The target is a nickel transporter from Rhodobacterales: MIDWTRVAELRSEIGEDDFAEVIVLFLEEADEVIARLRLGDRTRLAHDLHFLKGSALNIGLSGLAQLCHEGERACTSGQAPLVDLDNLLACHDQSRIQFCAGLATQERQIRNSAKASSPVMSR

The starting binder is a nanobody: EVQLVESGGGQVETGGSLRLSCQASGSTFDDLWFAWFRQRPGKEREFVATIAGFGGRTTYGSSVKGRFTISRDNAKSTVYLQMNSLKPEDTAVYYCYALEGLGSSWGQGTQVTVSS

The two are predicted to dock like this:
């Protein structure tokens, strides 16, 4: 569902101070496409799936990216009506919840480590 | 894989302006996220600005917010960084960066020098 190795790579490249804002941009981009698809708008389906795939890959939403890839191929082969949007939307919704929860946990851990004056000994 | 070539660097006085360009080739430009990073002398590379592939949304590093503007021209396959109100601390090599799904591409960098 989530490629946390990819998330860590992106966080390292962007830097801690700016990572959250960049992630918000990726999520907002995905949300706009998802909103159109949720309304049943299939008029730009191949284009929408292509953009959504790119956004998902960039931030490690690997499950969503796979469904977008499969849907894009279906559109290219003349099988656009067979794209299962309900499954894609459910995958997006589940992925977004897991991703945001994981990021919030990581941000708390980073802030707590930065505030620590002494390491915690486990002996 | 996308190839990136930066240009527009140079020397400018404090308070001046420069516009950097990044020409992209080798992949579908409209789908790519682009960013600018910079590396100041003796420092690690740091984030400057990014622009989304869809919708053109932007965000900026706190040290440049309000002074720098990232933009893109999809017809020319080019990303820009307009740098206004330049300060000596903006002196750095500026790198264009493109995010290609599971990979990333970097330009060669262009030097910006801001004199007192």
């Amino acid at each position: 569902m989530i490629d946390w190795t990819r998330v860590a790579e992106l966080r390292s490249e962007i830097g801690e101070d700016d990572f959250a804002e960049v992630i918000v941009l990726f999520l907002e981009e995905a949300d706009e496409v998802i909103a159109r698809l949720r309304l049943g708008d299939r008029t730009r389906l191949a284009h929408d799936l292509h953009f959504l795939k790119g956004s998902a890959l960039n931030i490690g939403l690997s499950g969503l990216a796979q469904l977008c890839h499969e849907g894009e191929r279906a559109c290219t082969s003349g099988q656009a009506p067979l794209v299962d949007l309900d499954n894609l939307l459910a995958c997006h919704d589940q992925s977004r919840i897991q991703f945001c929860a994981g990021l919030a946990t990581q941000e708390r851990q980073i802030r707590n480590s930065a505030k620590a004056s002494s390491p915690v000994m486990s002996r | 894989e996308v190839q990136l070539v930066e240009s527009g660097g140079g020397q400018v006085e404090t308070g001046g302006s420069l516009r950097l360009s990044c020409q992209a080739s080798g992949s579908t430009f409209d789908d790519l996220w682009f960013a600018w990073f910079r590396q100041r002398p003796g420092k690690e590379r740091e984030f400057v600005a990014t622009i989304a592939g869809f919708g053109g949304r932007t965000t900026y590093g706190s040290s440049v917010k309000g002074r720098f503007t990232i933009s893109r021209d999809n017809a020319k396959s080019t990303v820009y960084l307009q740098m206004n109100s330049l300060k000596p601390e903006d002196t750095a090599v500026y790198y264009c960066y493109a995010l290609e799904g599971l990979g990333s591409s970097w330009g060669q960098g262009t030097q910006v020098t801001v004199s007192s």

The site is mostly helical, with hydrophobic target residues (I14, V22, L25, F26, F51, L57) set among glutamates (E13, E21, E28, E29, E32). The nanobody meets it with all three CDR loops and part of its framework. Numbering runs sequentially along each chain, without an antibody scheme. All structures and binding outcomes here are computer predictions, not measurements. Each variant is compared with the reference, the best design so far.

What do T59I in CDR2 and L99I in CDR3 do together?

Result: The pair is predicted to impair binding. In the reference, T59 hydrogen-bonds to target E21, and L99 rests against target N58. Isoleucine cannot make that hydrogen bond, but the variant has no reliable pose to show which replacement matters.

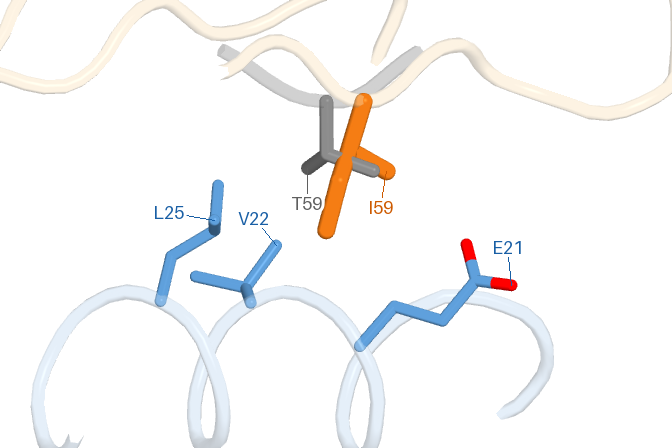
T59I, with the old side chain in gray, the new one in orange, and target E21, V22 and L25 in blue. Dashes in these pictures mark polar contacts in a single prediction; the description keeps to bonds found in a majority of the models.

How does W33Q in CDR1 fare alongside F54Y in CDR2?

Result: Affinity is expected to fall sharply. W33 covers target L25, F26 and E29, while F54 lies against target V33 and F51. The variant cannot be placed confidently, but added polarity may suit these largely hydrophobic surfaces poorly.

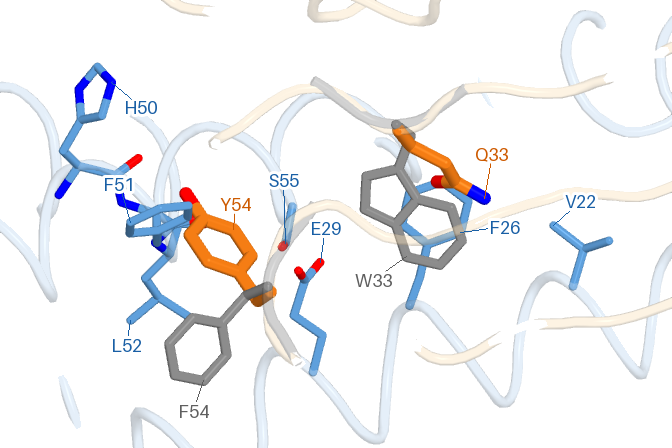
W33Q and F54Y laid onto the reference pose, near target F26, E29 and F51.

What happens with A52M in CDR2?

Result: This replacement is predicted to improve binding and enters the reference. Alanine touches only target E29, whereas methionine also reaches L25 and F26. The extra hydrophobic packing seems to outweigh contacts lost by binder F37, F54 and R57.

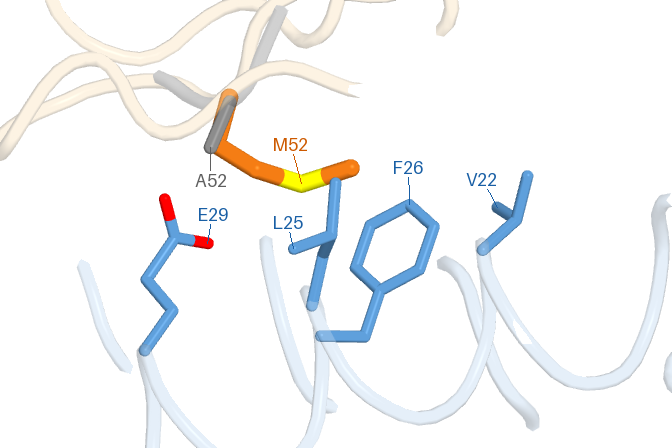
A52M beside target L25, F26 and E29.

What about R57T, further along CDR2?

Result: It is computed to be unfavorable. R57 forms salt bridges with target E28 and E32 and leans on L25. Short, neutral threonine only grazes that leucine, so the lost charge pairing is a likely cause.

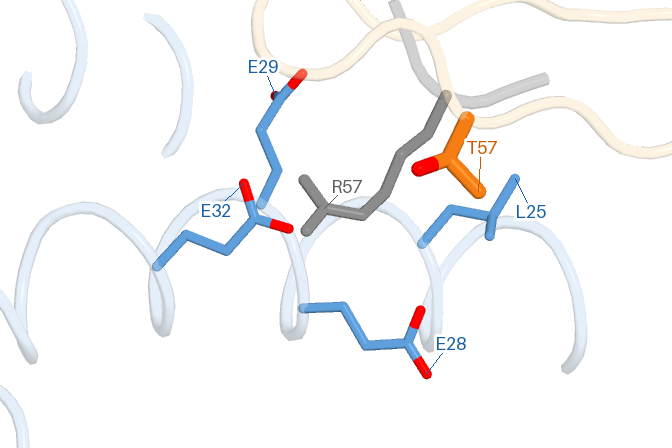
R57T with target L25, E28 and E32.

How does F54P combine with G101R in CDR3?

Result: The combination is expected to reduce affinity. Proline keeps the phenylalanine's contact with target F51 but loses H47. The new arginine packs against target L57, yet brings its positive charge near target K53. Either change could be responsible.

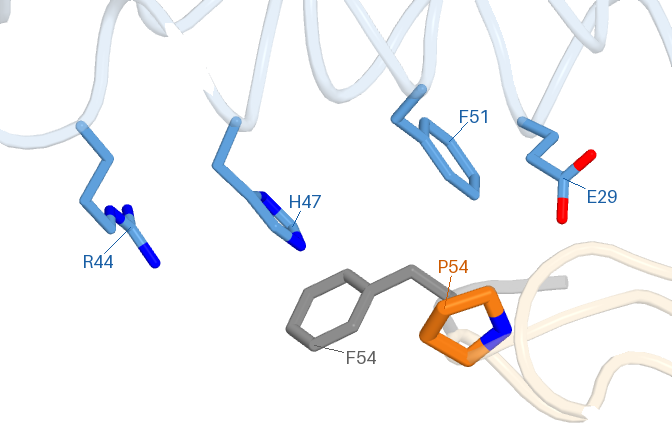
F54P near target H47 and F51.

What does W33Q do alone?

Result: It is predicted to impair binding severely. In the current reference, W33 sits against target I14 and F26. No dependable pose emerges with glutamine, whose polar amide is probably a poor partner for these nonpolar side chains.

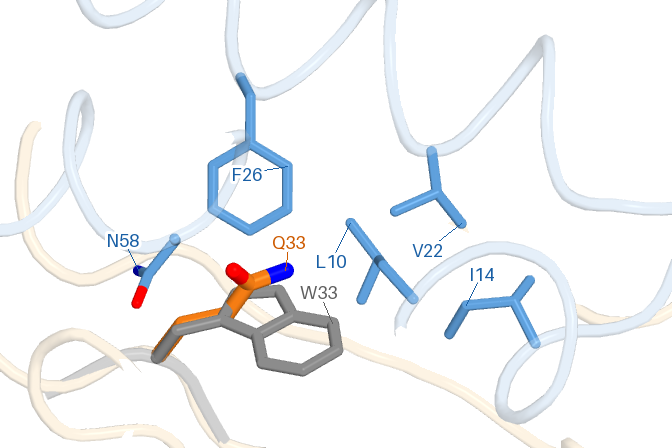
W33Q superimposed on the reference pose, with target I14 and F26.

What follows from F54L plus L102I in CDR3?

Result: The pair is computed to be favorable, and both replacements carry forward. L54 keeps target F51 and trades H47 for packing and a backbone hydrogen bond with E29. I102 still touches target L57, while binder G101 gains a backbone hydrogen bond to target N58. The new bonds may help, though neither replacement can take sole credit.

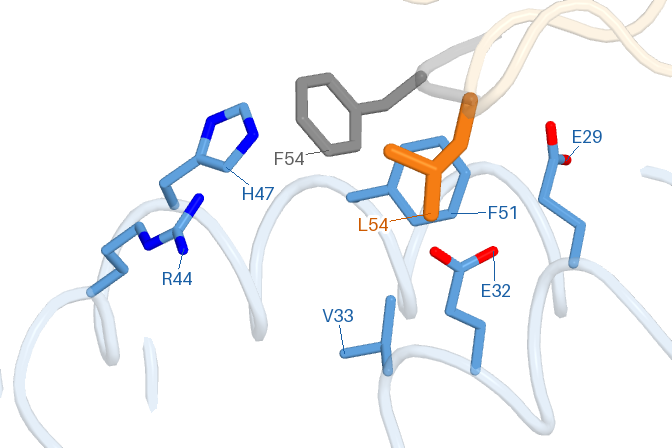
F54L among target E29, H47 and F51.

How do R57I and L99W perform?

Result: Together they are expected to reduce affinity. W99 extends beyond target N58 to G54 and L57, but I57 retains only target L25, giving up the salt bridges. Binder W33 also loses target I14. The broader CDR3 contact apparently fails to compensate.

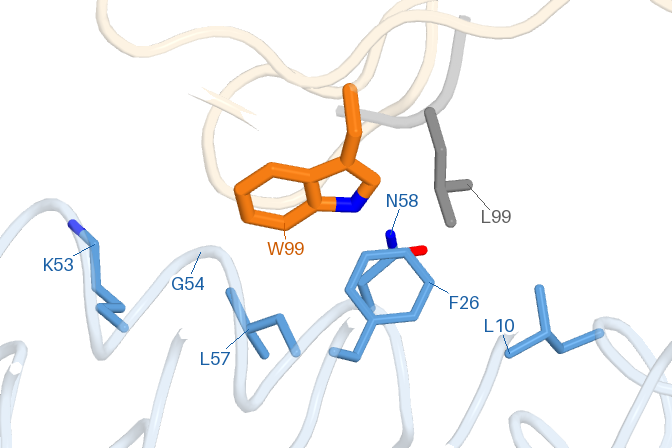
L99W beside target G54, L57 and N58.

What is the effect of M52Y with R57L?

Result: This variant is computed to be highly unfavorable. Its pose is uncertain, so only the old contacts offer clues. A rigid ring may not fit where methionine meets target L25, F26 and E29, and leucine cannot pair with the charges of target E28 and E32.

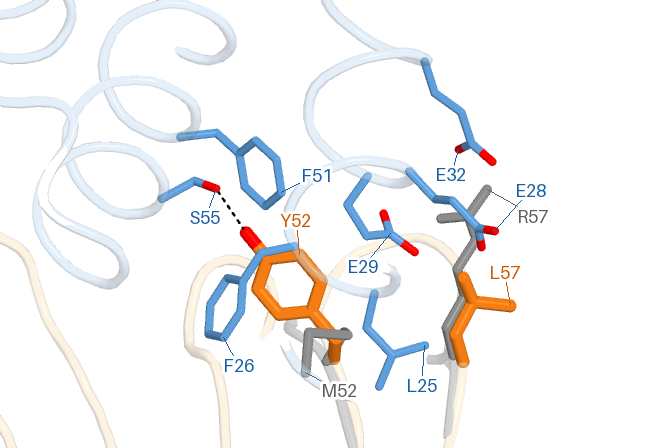
M52Y and R57L with target L25, F26, E28, E29 and E32.

What does W33V change?

Result: Valine is predicted to impair binding, though less than glutamine does. It keeps the tryptophan's contact with target F26 but no longer reaches I14. Staying hydrophobic seems to preserve part of this position's contribution.

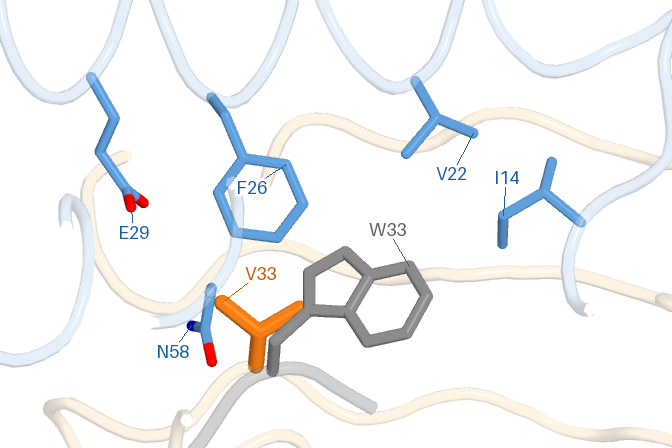
W33V near target I14 and F26.

How about L54Y together with R57P?

Result: A large loss of affinity is expected. Y54 hydrogen-bonds to target H47 but gives up the leucine's contacts with target E29. P57 touches target L25 without the arginine's salt bridges, and its ring may also distort the loop.

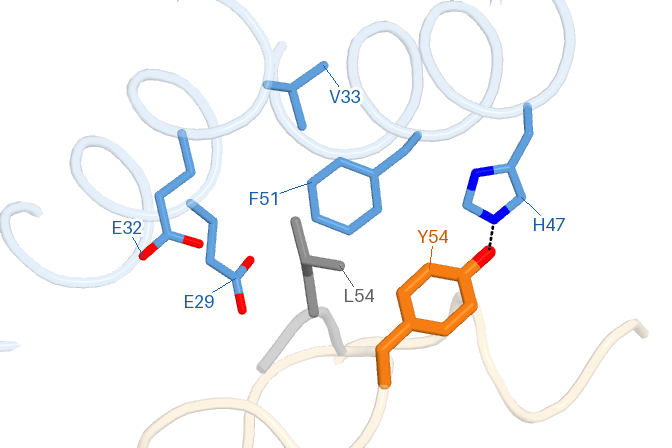
L54Y with target E29, H47 and F51.

What happens when M52A restores the original alanine?

Result: The reversal is computed to be unfavorable. Position 52 loses target L25 and F26, keeping only E29. Binder W33 and L99 pick up those hydrophobic contacts, but W33 lets go of target I14, and the rearrangement appears not to replace methionine.

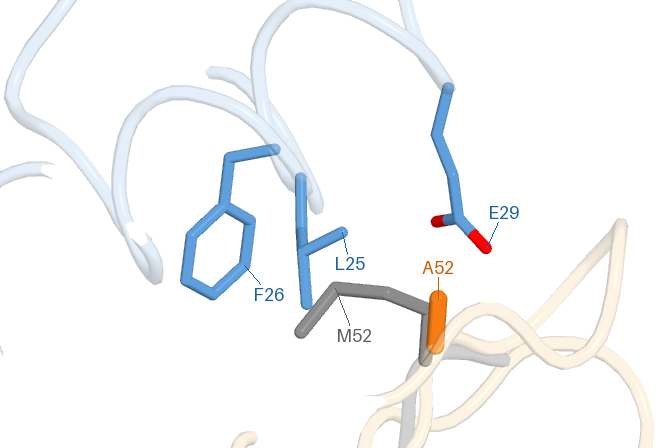
M52A next to target L25, F26 and E29.

What comes of T59R with G103V in CDR3?

Result: The two are predicted to impair binding. R59 lies against target E21, V22 and L25 but lacks the threonine's hydrogen bond to E21, and binder K65 loses its salt bridge to that glutamate. Position 103 makes no consistent contact either way, which points tentatively to the disruption around target E21.

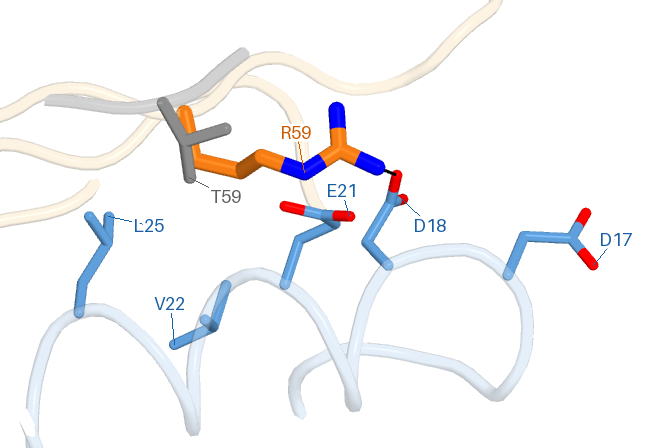
T59R alongside target E21, V22 and L25.

How does W33V behave with G53P in CDR2?

Result: The pair is expected to enhance affinity and becomes the new reference. Binder V33 again keeps target F26 and loses I14. P53 exchanges the glycine's backbone hydrogen bond to target E29 for packing on E29 and F51. Binder T59 and L99 also gain contacts with target V22 and F26, respectively.

Because W33V alone is unfavorable against the same reference, proline makes the difference, perhaps by adding surface and stiffening CDR2. Whether it needs valine as a partner is untested.

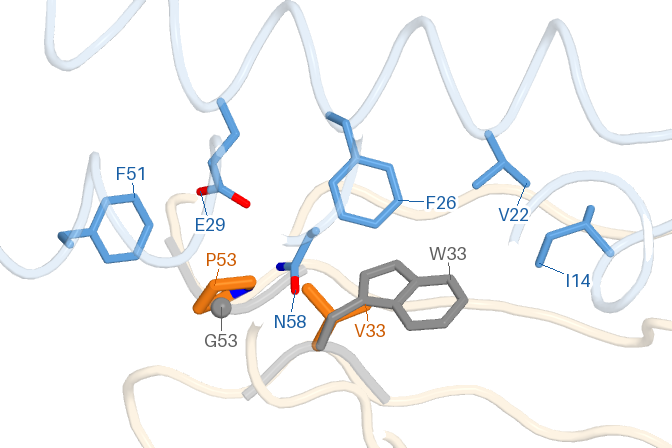
W33V and G53P with target I14, F26, E29 and F51.

What do M52V and R57H bring?

Result: They are predicted to impair binding greatly, and no trustworthy pose is found. R57 now forms salt bridges with target E28, E29 and E32, which a shorter, mostly neutral histidine is unlikely to sustain. Valine probably lacks the methionine's reach toward target L25 and F26.

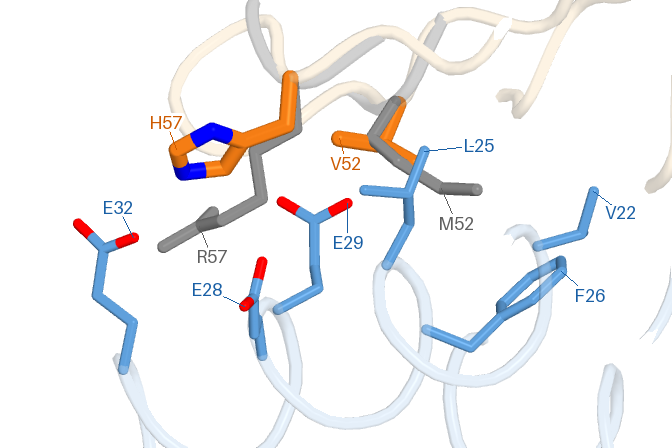
M52V and R57H laid onto the reference pose, near target L25, F26, E28, E29 and E32.

And M52H with L54Y?

Result: The computed effect is strongly unfavorable. M52 meets target L25 and F26, L54 meets target F51, and both touch target E29. More polar, rigid rings may fit poorly here, although the variant's own contacts cannot be established.

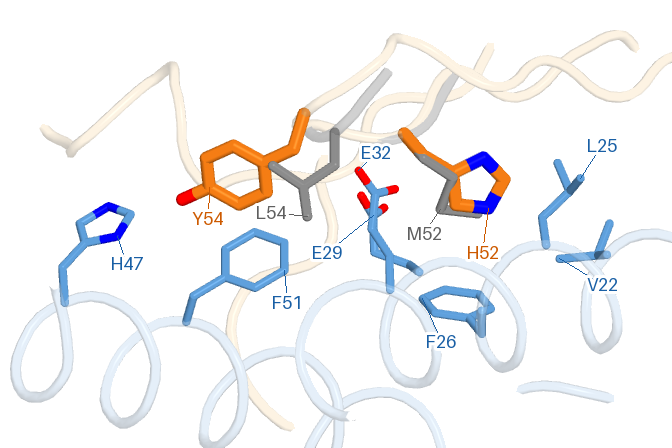
M52H and L54Y superimposed on the reference pose, with target L25, F26, E29 and F51.

Where do M52L and P53F lead?

Result: They are expected to reduce affinity substantially. L52 retains the methionine's target partners, and F53 keeps the proline's while adding a backbone hydrogen bond to target E29. Binder D31 even gains a hydrogen bond to target H50. The contacts do not explain this outcome.

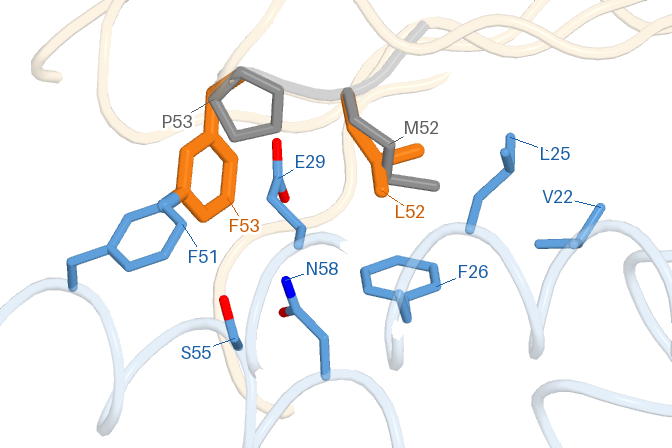
M52L and P53F beside target L25, F26, E29 and F51.

How does M52I fare with S104H in CDR3?

Result: This pair is computed to be very unfavorable and yields no reliable pose. S104 only brushes target E13, whereas M52 is packed against target L25, F26 and E29. Isoleucine's branch near the backbone may fit badly there, but histidine could also contribute.

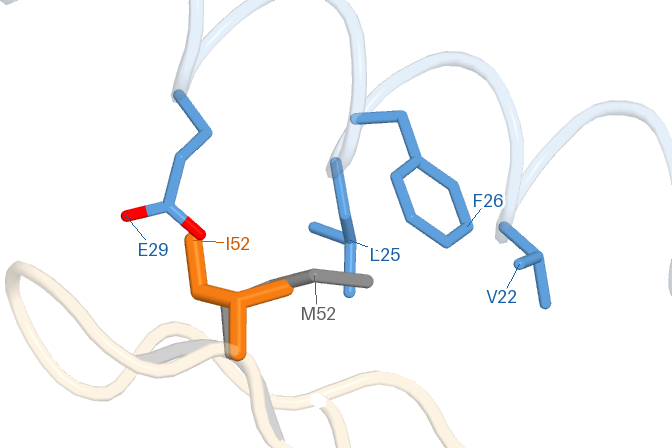
M52I laid onto the reference pose, near target L25, F26 and E29.

The best design overall carries W33V, A52M, G53P, F54L and L102I. It is predicted to bind far better than the start, with moderate confidence in the modelled interface.

Its sequence is: EVQLVESGGGQVETGGSLRLSCQASGSTFDDLVFAWFRQRPGKEREFVATIMPLGGRTTYGSSVKGRFTISRDNAKSTVYLQMNSLKPEDTAVYYCYALEGIGSSWGQGTQVTVSS

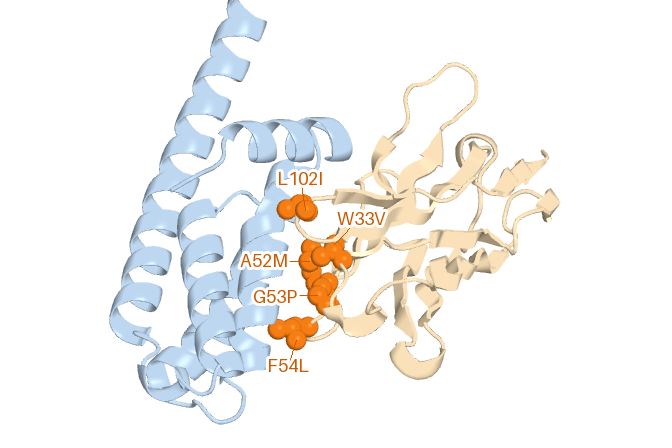
The final complex, with the target in pale blue, the binder in pale orange, and side chains that differ from the start as orange spheres.

For this target, the predictions favor a CDR2 that combines nonpolar packing with a well-placed positive charge. Flexible methionine at binder position 52 reaches target L25 and F26, while P53 and L54 cover target E29 and F51. Arginine at 57 pairs with target E28, E29 and E32, and threonine at 59 joins framework K65 in engaging target E21.

Around that core, binder position 33 favors a hydrophobic side chain against target F26, with valine sufficient when P53 is present. Framework F37 and F47, never varied here, cover the area around target I14. In CDR3, Y97 hydrogen-bonds to target E13, and L99, G101 and I102 together meet target F26, L57 and N58.

The predictions argue against glutamine at binder position 33, alanine at 52 and giving up arginine at 57. Other replacements of M52 or T59, and tyrosine at 54, also look risky, though they appear only in pairs. Extra contacts alone do not guarantee better predicted binding.